# Fitting a nanobody to a Legionella DUF190 protein

The target was a DUF190 domain-containing protein from Legionella, possibly a single domain of it: MQVKVTRVYLSEESPLLPELFNYLHDQKIKGATIYRGVKGFGLSGKTRESSLLDLHFDLPMVLEFFDEPKRVDEVIAHFKDKLEKGRILQWLAEVS

The starting binder was a 114-residue nanobody (VHH): QVQLQESGGGLVQAGGSLRLSCAASGSISRINTAGWYRQAPGKQREFVAISIGSLLLYAGSVKGRFTISRDNAKNTVYLQMNSLEPEDTAVYYCNVPTKDGNYWGQGTQVTVSA

The site centred on a helical stretch of the target carrying Leu17, Pro18, Phe21, Asn22, His25 and Asp26, with Glu12 and Glu13 in a loop and Met61 on a strand. Numbering runs sequentially along each chain, without an antibody scheme.

Every structure and effect on binding here is a computed estimate, plausible but unmeasured. Each round made replacements in the incumbent, the best nanobody so far.

## Round 1

The first replacements were p.Ile52Gln, p.Asp100Gln and p.Asn102Ser. In CDR2, Ile52 had rested against target Phe21. In CDR3, Asp100 had grazed target Lys28, and Asn102 had hydrogen-bonded to target Asn22 and Asp26.

Computed binding went down, and the nanobody could not be placed reliably. A polar glutamine may have suited the aromatic ring poorly, or serine may have fallen short of asparagine's partners.

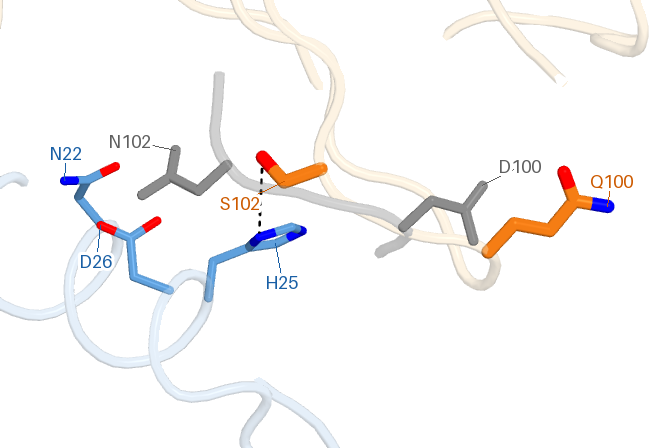
Replacements p.Asn102Ser and p.Asp100Gln near target Asn22, His25 and Asp26, with old side chains gray, new ones orange and target residues blue. Each close-up shows one of several predicted models, with close polar atoms joined by dashes; the text counts only contacts that most of the models share.

## Round 2

Next, p.Ile52Val and p.Asn102Gly revisited two of those positions, alongside p.Thr98Gln. Thr98 had only brushed target His25.

Computed binding fell, with no dependable pose. Glycine has no side chain to make Asn102's hydrogen bonds, which was one likely cost.

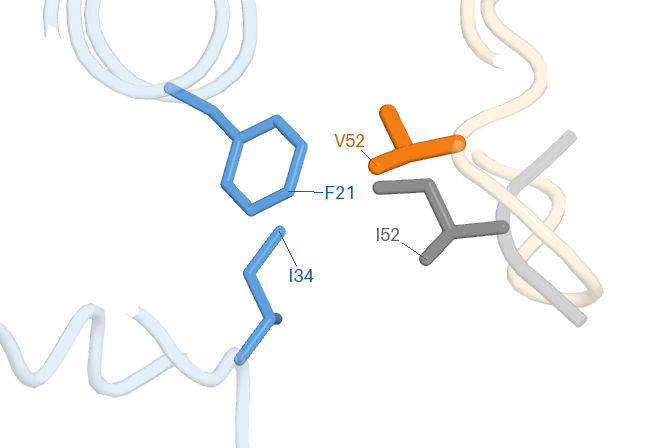
Replacement p.Ile52Val beside target Phe21 and Ile34.

## Round 3

This round combined p.Asn32Asp and p.Thr33Gly in CDR1 with p.Pro97Met in CDR3. Asn32 had lacked a steady contact, Thr33 had skimmed target Phe21, and Pro97 had leaned on target His25.

Computed binding rose sharply, and all three replacements entered the incumbent. Met97 lay across target Phe21, Asn22 and His25, while Asp32 pressed against His25 and hydrogen-bonded to it. Gly33 made no lasting contact.

Elsewhere, Phe47 reached target Pro15, Leu55 reached target Ile34, and the Thr98 backbone bonded to target His25. Asn102 lost its hydrogen bond to target Asp26 but stayed against it. Fuller coverage of the helix by the long, flexible methionine and the aspartate probably helped, though no replacement was tested alone.

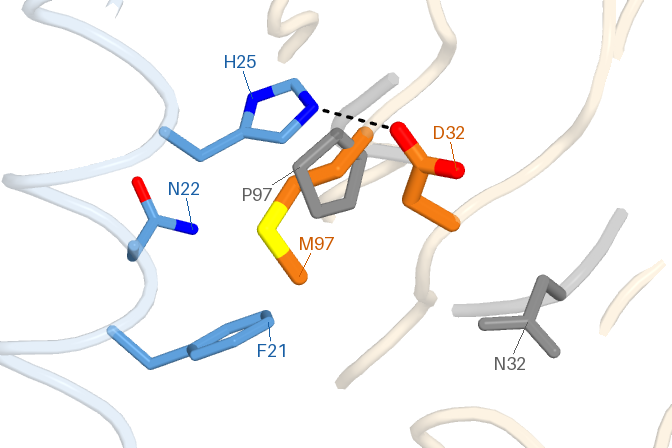
Replacements p.Pro97Met and p.Asn32Asp with target Phe21, Asn22 and His25.

## Round 4

CDR3 received p.Asn95Tyr and p.Lys99Trp. Asn95 had hydrogen-bonded to target Asn22, while Lys99 had no regular partner.

The pair lowered computed binding. Tyr95 sat against target Asn22, and Trp99 grazed target Lys28. Nanobody Tyr37 gained a hydrogen bond to Asn22, but Asn102 lost one, and Thr98 lost its bond to target His25. The added bulk may have disturbed this polar network.

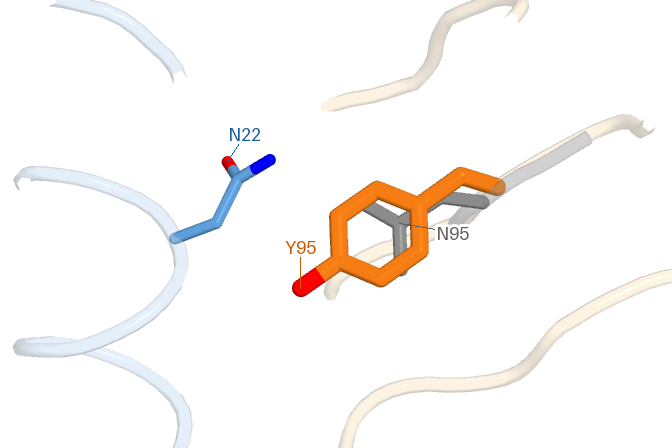
Replacement p.Asn95Tyr beside target Asn22.

## Round 5

The replacements were p.Asp32Gln, p.Tyr58Asp and p.Asn102Thr. Asp32 had bonded to target His25, Tyr58 had brushed target Glu13, and Asn102 now bonded to target Asn22 and His25.

Computed binding dropped steeply, leaving no trustworthy pose. The hydrogen bonds may have needed the original side-chain lengths, and target Glu13 may have repelled Asp58.

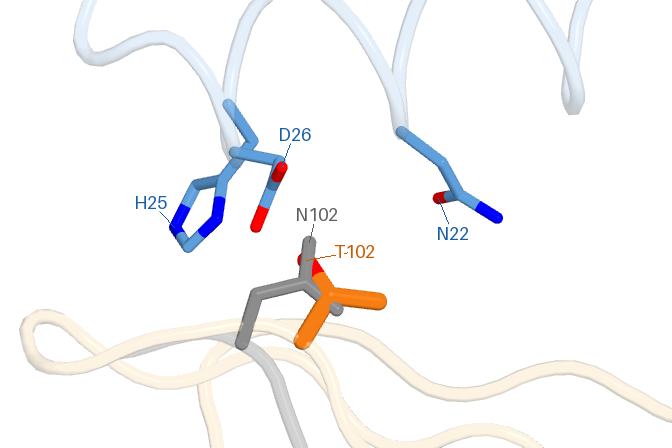
Replacement p.Asn102Thr with target Asn22, His25 and Asp26.

## Round 6

Here p.Leu55Gly accompanied p.Tyr58His and p.Asn102Ser. Leu55 had nestled against target Ile34 and Met61, while Tyr58 and Asn102 had the partners just described.

Computed binding went far down, and the placement was uncertain. Removing leucine plausibly sacrificed hydrophobic contact while serine weakened the polar network.

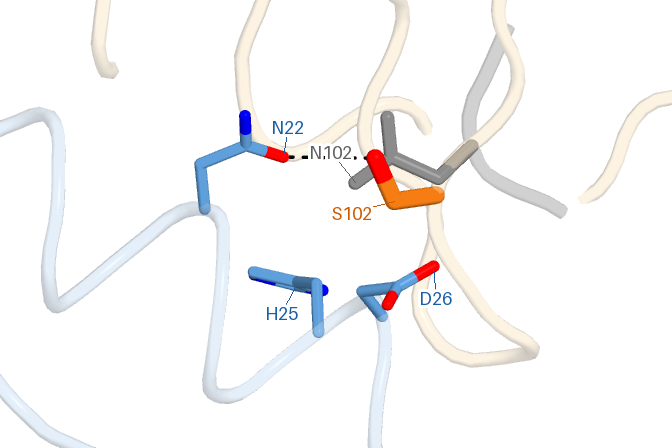
Replacement p.Asn102Ser with target Asn22, His25 and Asp26.

## Round 7

This variant carried p.Asp32Asn and p.Met97Glu. Asp32 had held target His25, and Met97 had covered target Phe21, Asn22 and His25.

A large fall in computed binding followed, without a reliable pose. Burying glutamate's charge beside Phe21 would probably be costly.

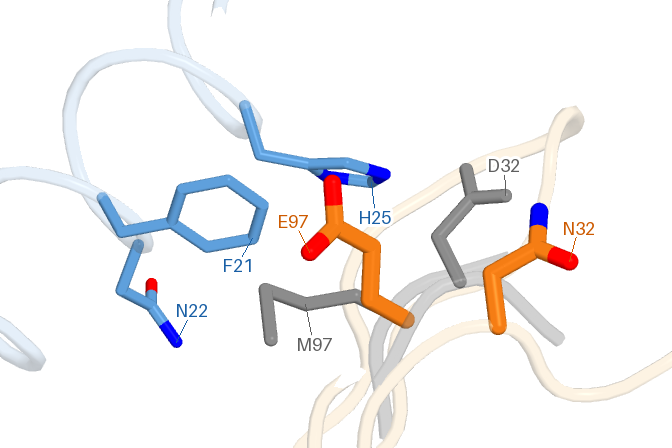
Replacements p.Met97Glu and p.Asp32Asn laid onto the earlier design's pose, with target Phe21, Asn22 and His25.

## Round 8

The next set was p.Ile52Val, p.Tyr58Met and p.Asp100Glu. Ile52 had contacted target Phe21, while Tyr58 and Asp100 had lightly touched target Glu13 and Lys28, respectively.

Computed binding held about level, and the incumbent stayed. Val52 still met Phe21, Glu100 still grazed Lys28, and Met58 had no steady partner. Valine's apparent acceptability suggests that the other replacements drove the loss in round 2, although that was a different incumbent.

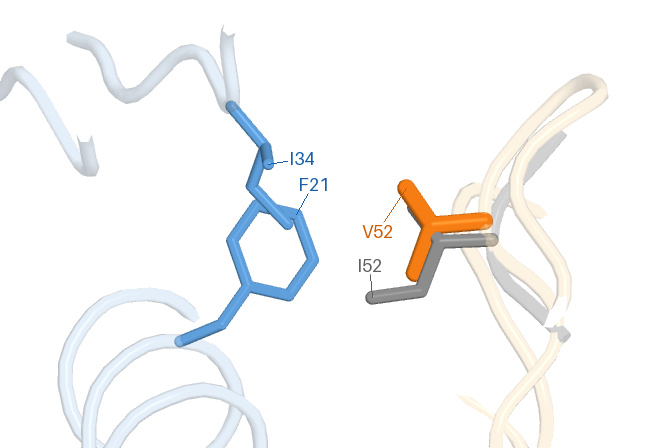
Replacement p.Ile52Val near target Phe21 and Ile34.

## Round 9

This round paired p.Ile52Leu with p.Thr98His. Ile52 had rested on target Phe21, and Thr98 had bonded through its backbone to target His25.

Computed binding went up, and both replacements were carried forward. Both contacts persisted, while Leu55 lost touch with target Ile34 and Asn102 lost its bond to the backbone of target Asn22. Leucine may have fitted the ring better, but the contacts did not explain the gain.

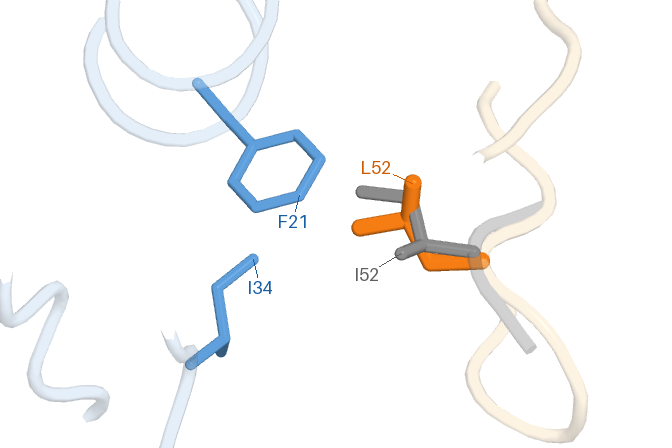
Replacement p.Ile52Leu beside target Phe21 and Ile34.

## Round 10

Next came p.Asp32Gly and p.Asn102Gln. Both old residues had hydrogen-bonded to target His25, and Asn102 had also engaged target Asn22 and Asp26.

Computed binding plunged, and no clear pose emerged. Deleting one polar side chain and lengthening another probably disrupted the bonds around His25.

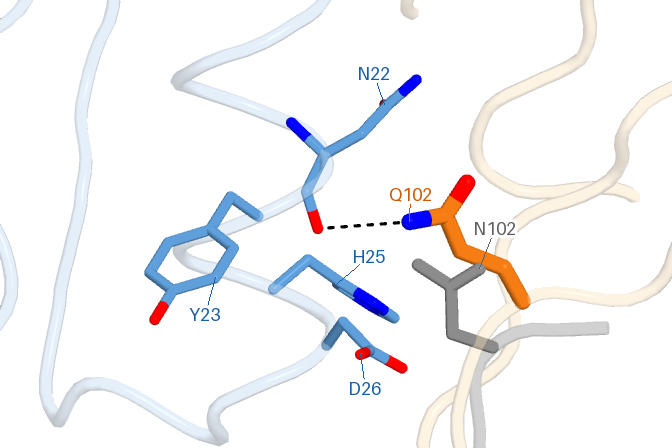
Replacement p.Asn102Gln with target Asn22, Tyr23, His25 and Asp26.

## Round 11

The variant combined p.Asp32Asn, p.Leu52Ile and p.Leu56Lys. Asp32 had bonded to target His25, Leu52 had met target Phe21, and Leu56 had no stable contact.

Computed binding declined. Asn32 and Ile52 kept those contacts, Lys56 stayed unengaged, and Leu55 regained target Ile34. The contacts left the loss unexplained, though it was consistent with a preference for Asp32 or Leu52.

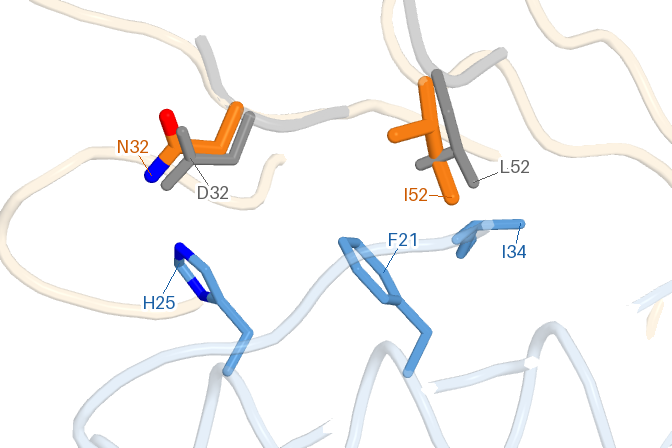
Replacements p.Asp32Asn and p.Leu52Ile with target Phe21, His25 and Ile34.

## Round 12

Here the replacements were p.Leu55Ile and p.Gly101Asp. Leu55 had leaned on target Met61, and Gly101 had skimmed target His25 and Lys28.

Computed binding fell heavily, with the pose unresolved. Glycine's small size or backbone flexibility may have mattered, as might leucine's branching pattern.

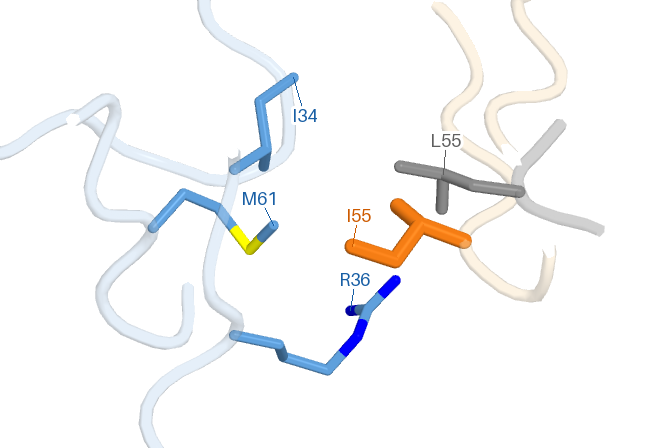
Replacement p.Leu55Ile with target Ile34, Arg36 and Met61.

## Round 13

Aromatic rings arrived with p.Asp32Phe and p.Leu55Tyr. Asp32 had hydrogen-bonded to target His25, and Leu55 had touched target Met61.

They sent computed binding far down. Phe32 lay against target Phe21 and His25 without the hydrogen bond, and Tyr55 kept Met61. Leu57 shifted from target Glu12 and Leu17 to Pro18, and Met97 lost target Asn22. The larger rings may have pushed the interface out of alignment.

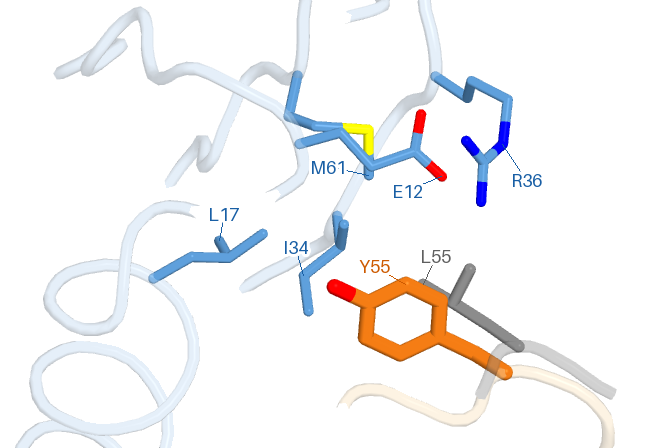
Replacement p.Leu55Tyr with target Glu12, Leu17, Ile34, Arg36 and Met61.

## Round 14

This round brought p.Ile50Met, p.Met97Gln and p.Gly101Asn. Ile50 had sat on target Pro18, Met97 had spanned target Phe21, Asn22 and His25, and Gly101 had brushed target His25 and Lys28.

The drop in computed binding was large, and no placement was convincing. Glutamine is about as long as methionine but more polar, so it may have covered Phe21 poorly.

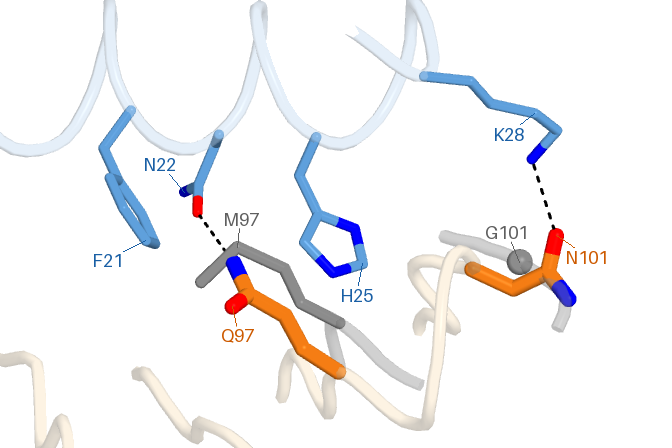
Replacements p.Met97Gln and p.Gly101Asn with target Phe21, Asn22, His25 and Lys28.

## Round 15

The pair p.Ser54Ala and p.Met97Leu followed. Ser54 had no consistent contact, whereas Met97 had lain over target Phe21, Asn22 and His25.

Computed binding went down sharply. Yet Leu97 touched the same residues, Ala54 remained unengaged, and Asn102 regained its bond to the backbone of target Asn22. The contacts offered no explanation, although methionine's unbranched chain may have followed the surface more closely.

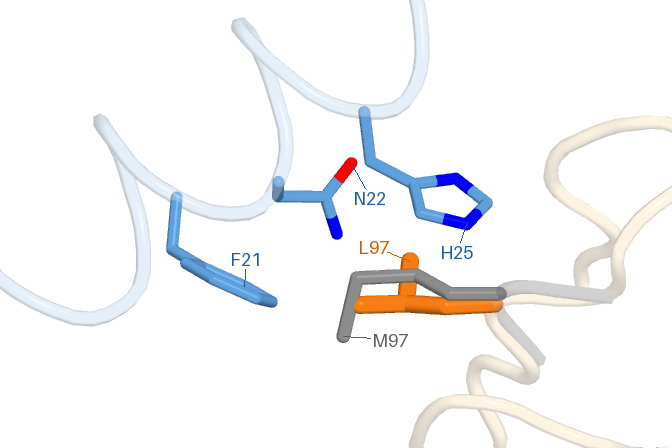
Replacement p.Met97Leu with target Phe21, Asn22 and His25.

## Round 16

This variant carried p.Leu57Phe and p.Gly101Arg. Leu57 had rested against target Glu12 and Leu17, and Gly101 had grazed target His25 and Lys28.

Computed binding sank far below the incumbent's, without a credible pose. Either larger residue could have crowded the interface, and target Lys28 might have repelled arginine.

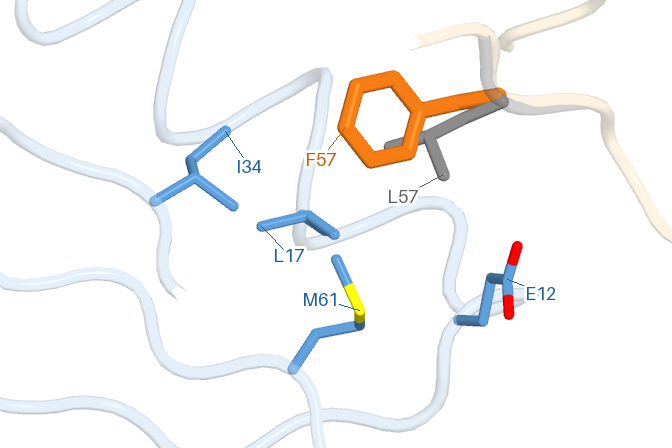
Replacement p.Leu57Phe laid onto the earlier design's pose, with target Glu12, Leu17, Ile34 and Met61.

## Round 17

The replacements from round 7, p.Asp32Asn and p.Met97Glu, recurred on the newer incumbent. Asp32 had still held target His25, and Met97 target Phe21, Asn22 and His25.

Computed binding again fell steeply, with no reliable pose. Because Asn32 had preserved its contacts in round 11, glutamate was the likelier cause.

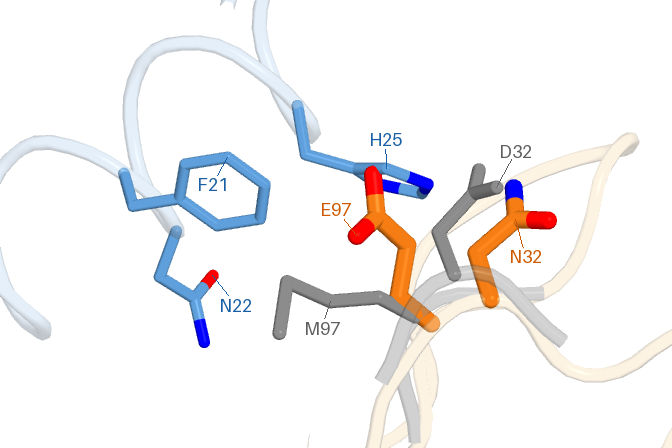
Replacements p.Met97Glu and p.Asp32Asn laid onto the earlier design's pose, near target Phe21, Asn22 and His25.

## The final design

The best design came from round 9: QVQLQESGGGLVQAGGSLRLSCAASGSISRIDGAGWYRQAPGKQREFVAISLGSLLLYAGSVKGRFTISRDNAKNTVYLQMNSLEPEDTAVYYCNVMHKDGNYWGQGTQVTVSA

It carried p.Asn32Asp, p.Thr33Gly, p.Ile52Leu, p.Pro97Met and p.Thr98His. Its computed binding was far above the start's, and its interface was predicted with moderate confidence.

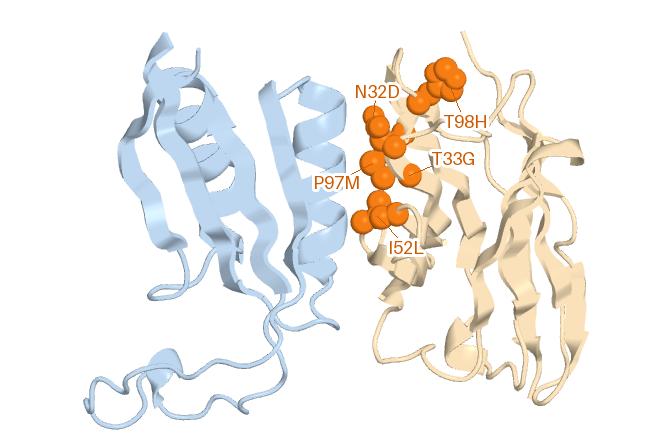
The final complex, with the target pale blue, the nanobody pale orange and side chains that differ from the start as orange spheres.

## What this target wants

Replacements always came in groups, so preferences at single positions remain inferences. The predictions favored nonpolar side chains along the helix and beside it: Phe47 and Ile50 on target Pro18, Leu55 on target Met61, and Leu57 on target Glu12 and Leu17. Target Phe21 was best served by flexible Met97 and an aliphatic residue at nanobody position 52, leucine in the best design. Framework Lys63 added a salt bridge to target Glu13.

Around target Asn22 and His25, the predictions favored short hydrogen-bonding side chains, namely the nanobody's Asp32, Asn95 and Asn102, supported by the backbone at position 98. They disfavored variants that replaced Asp32 or Asn102, gave Gly101 a side chain, put polar or branched residues in place of Met97, or introduced aromatic rings at nanobody positions 32, 55, 57 or 95.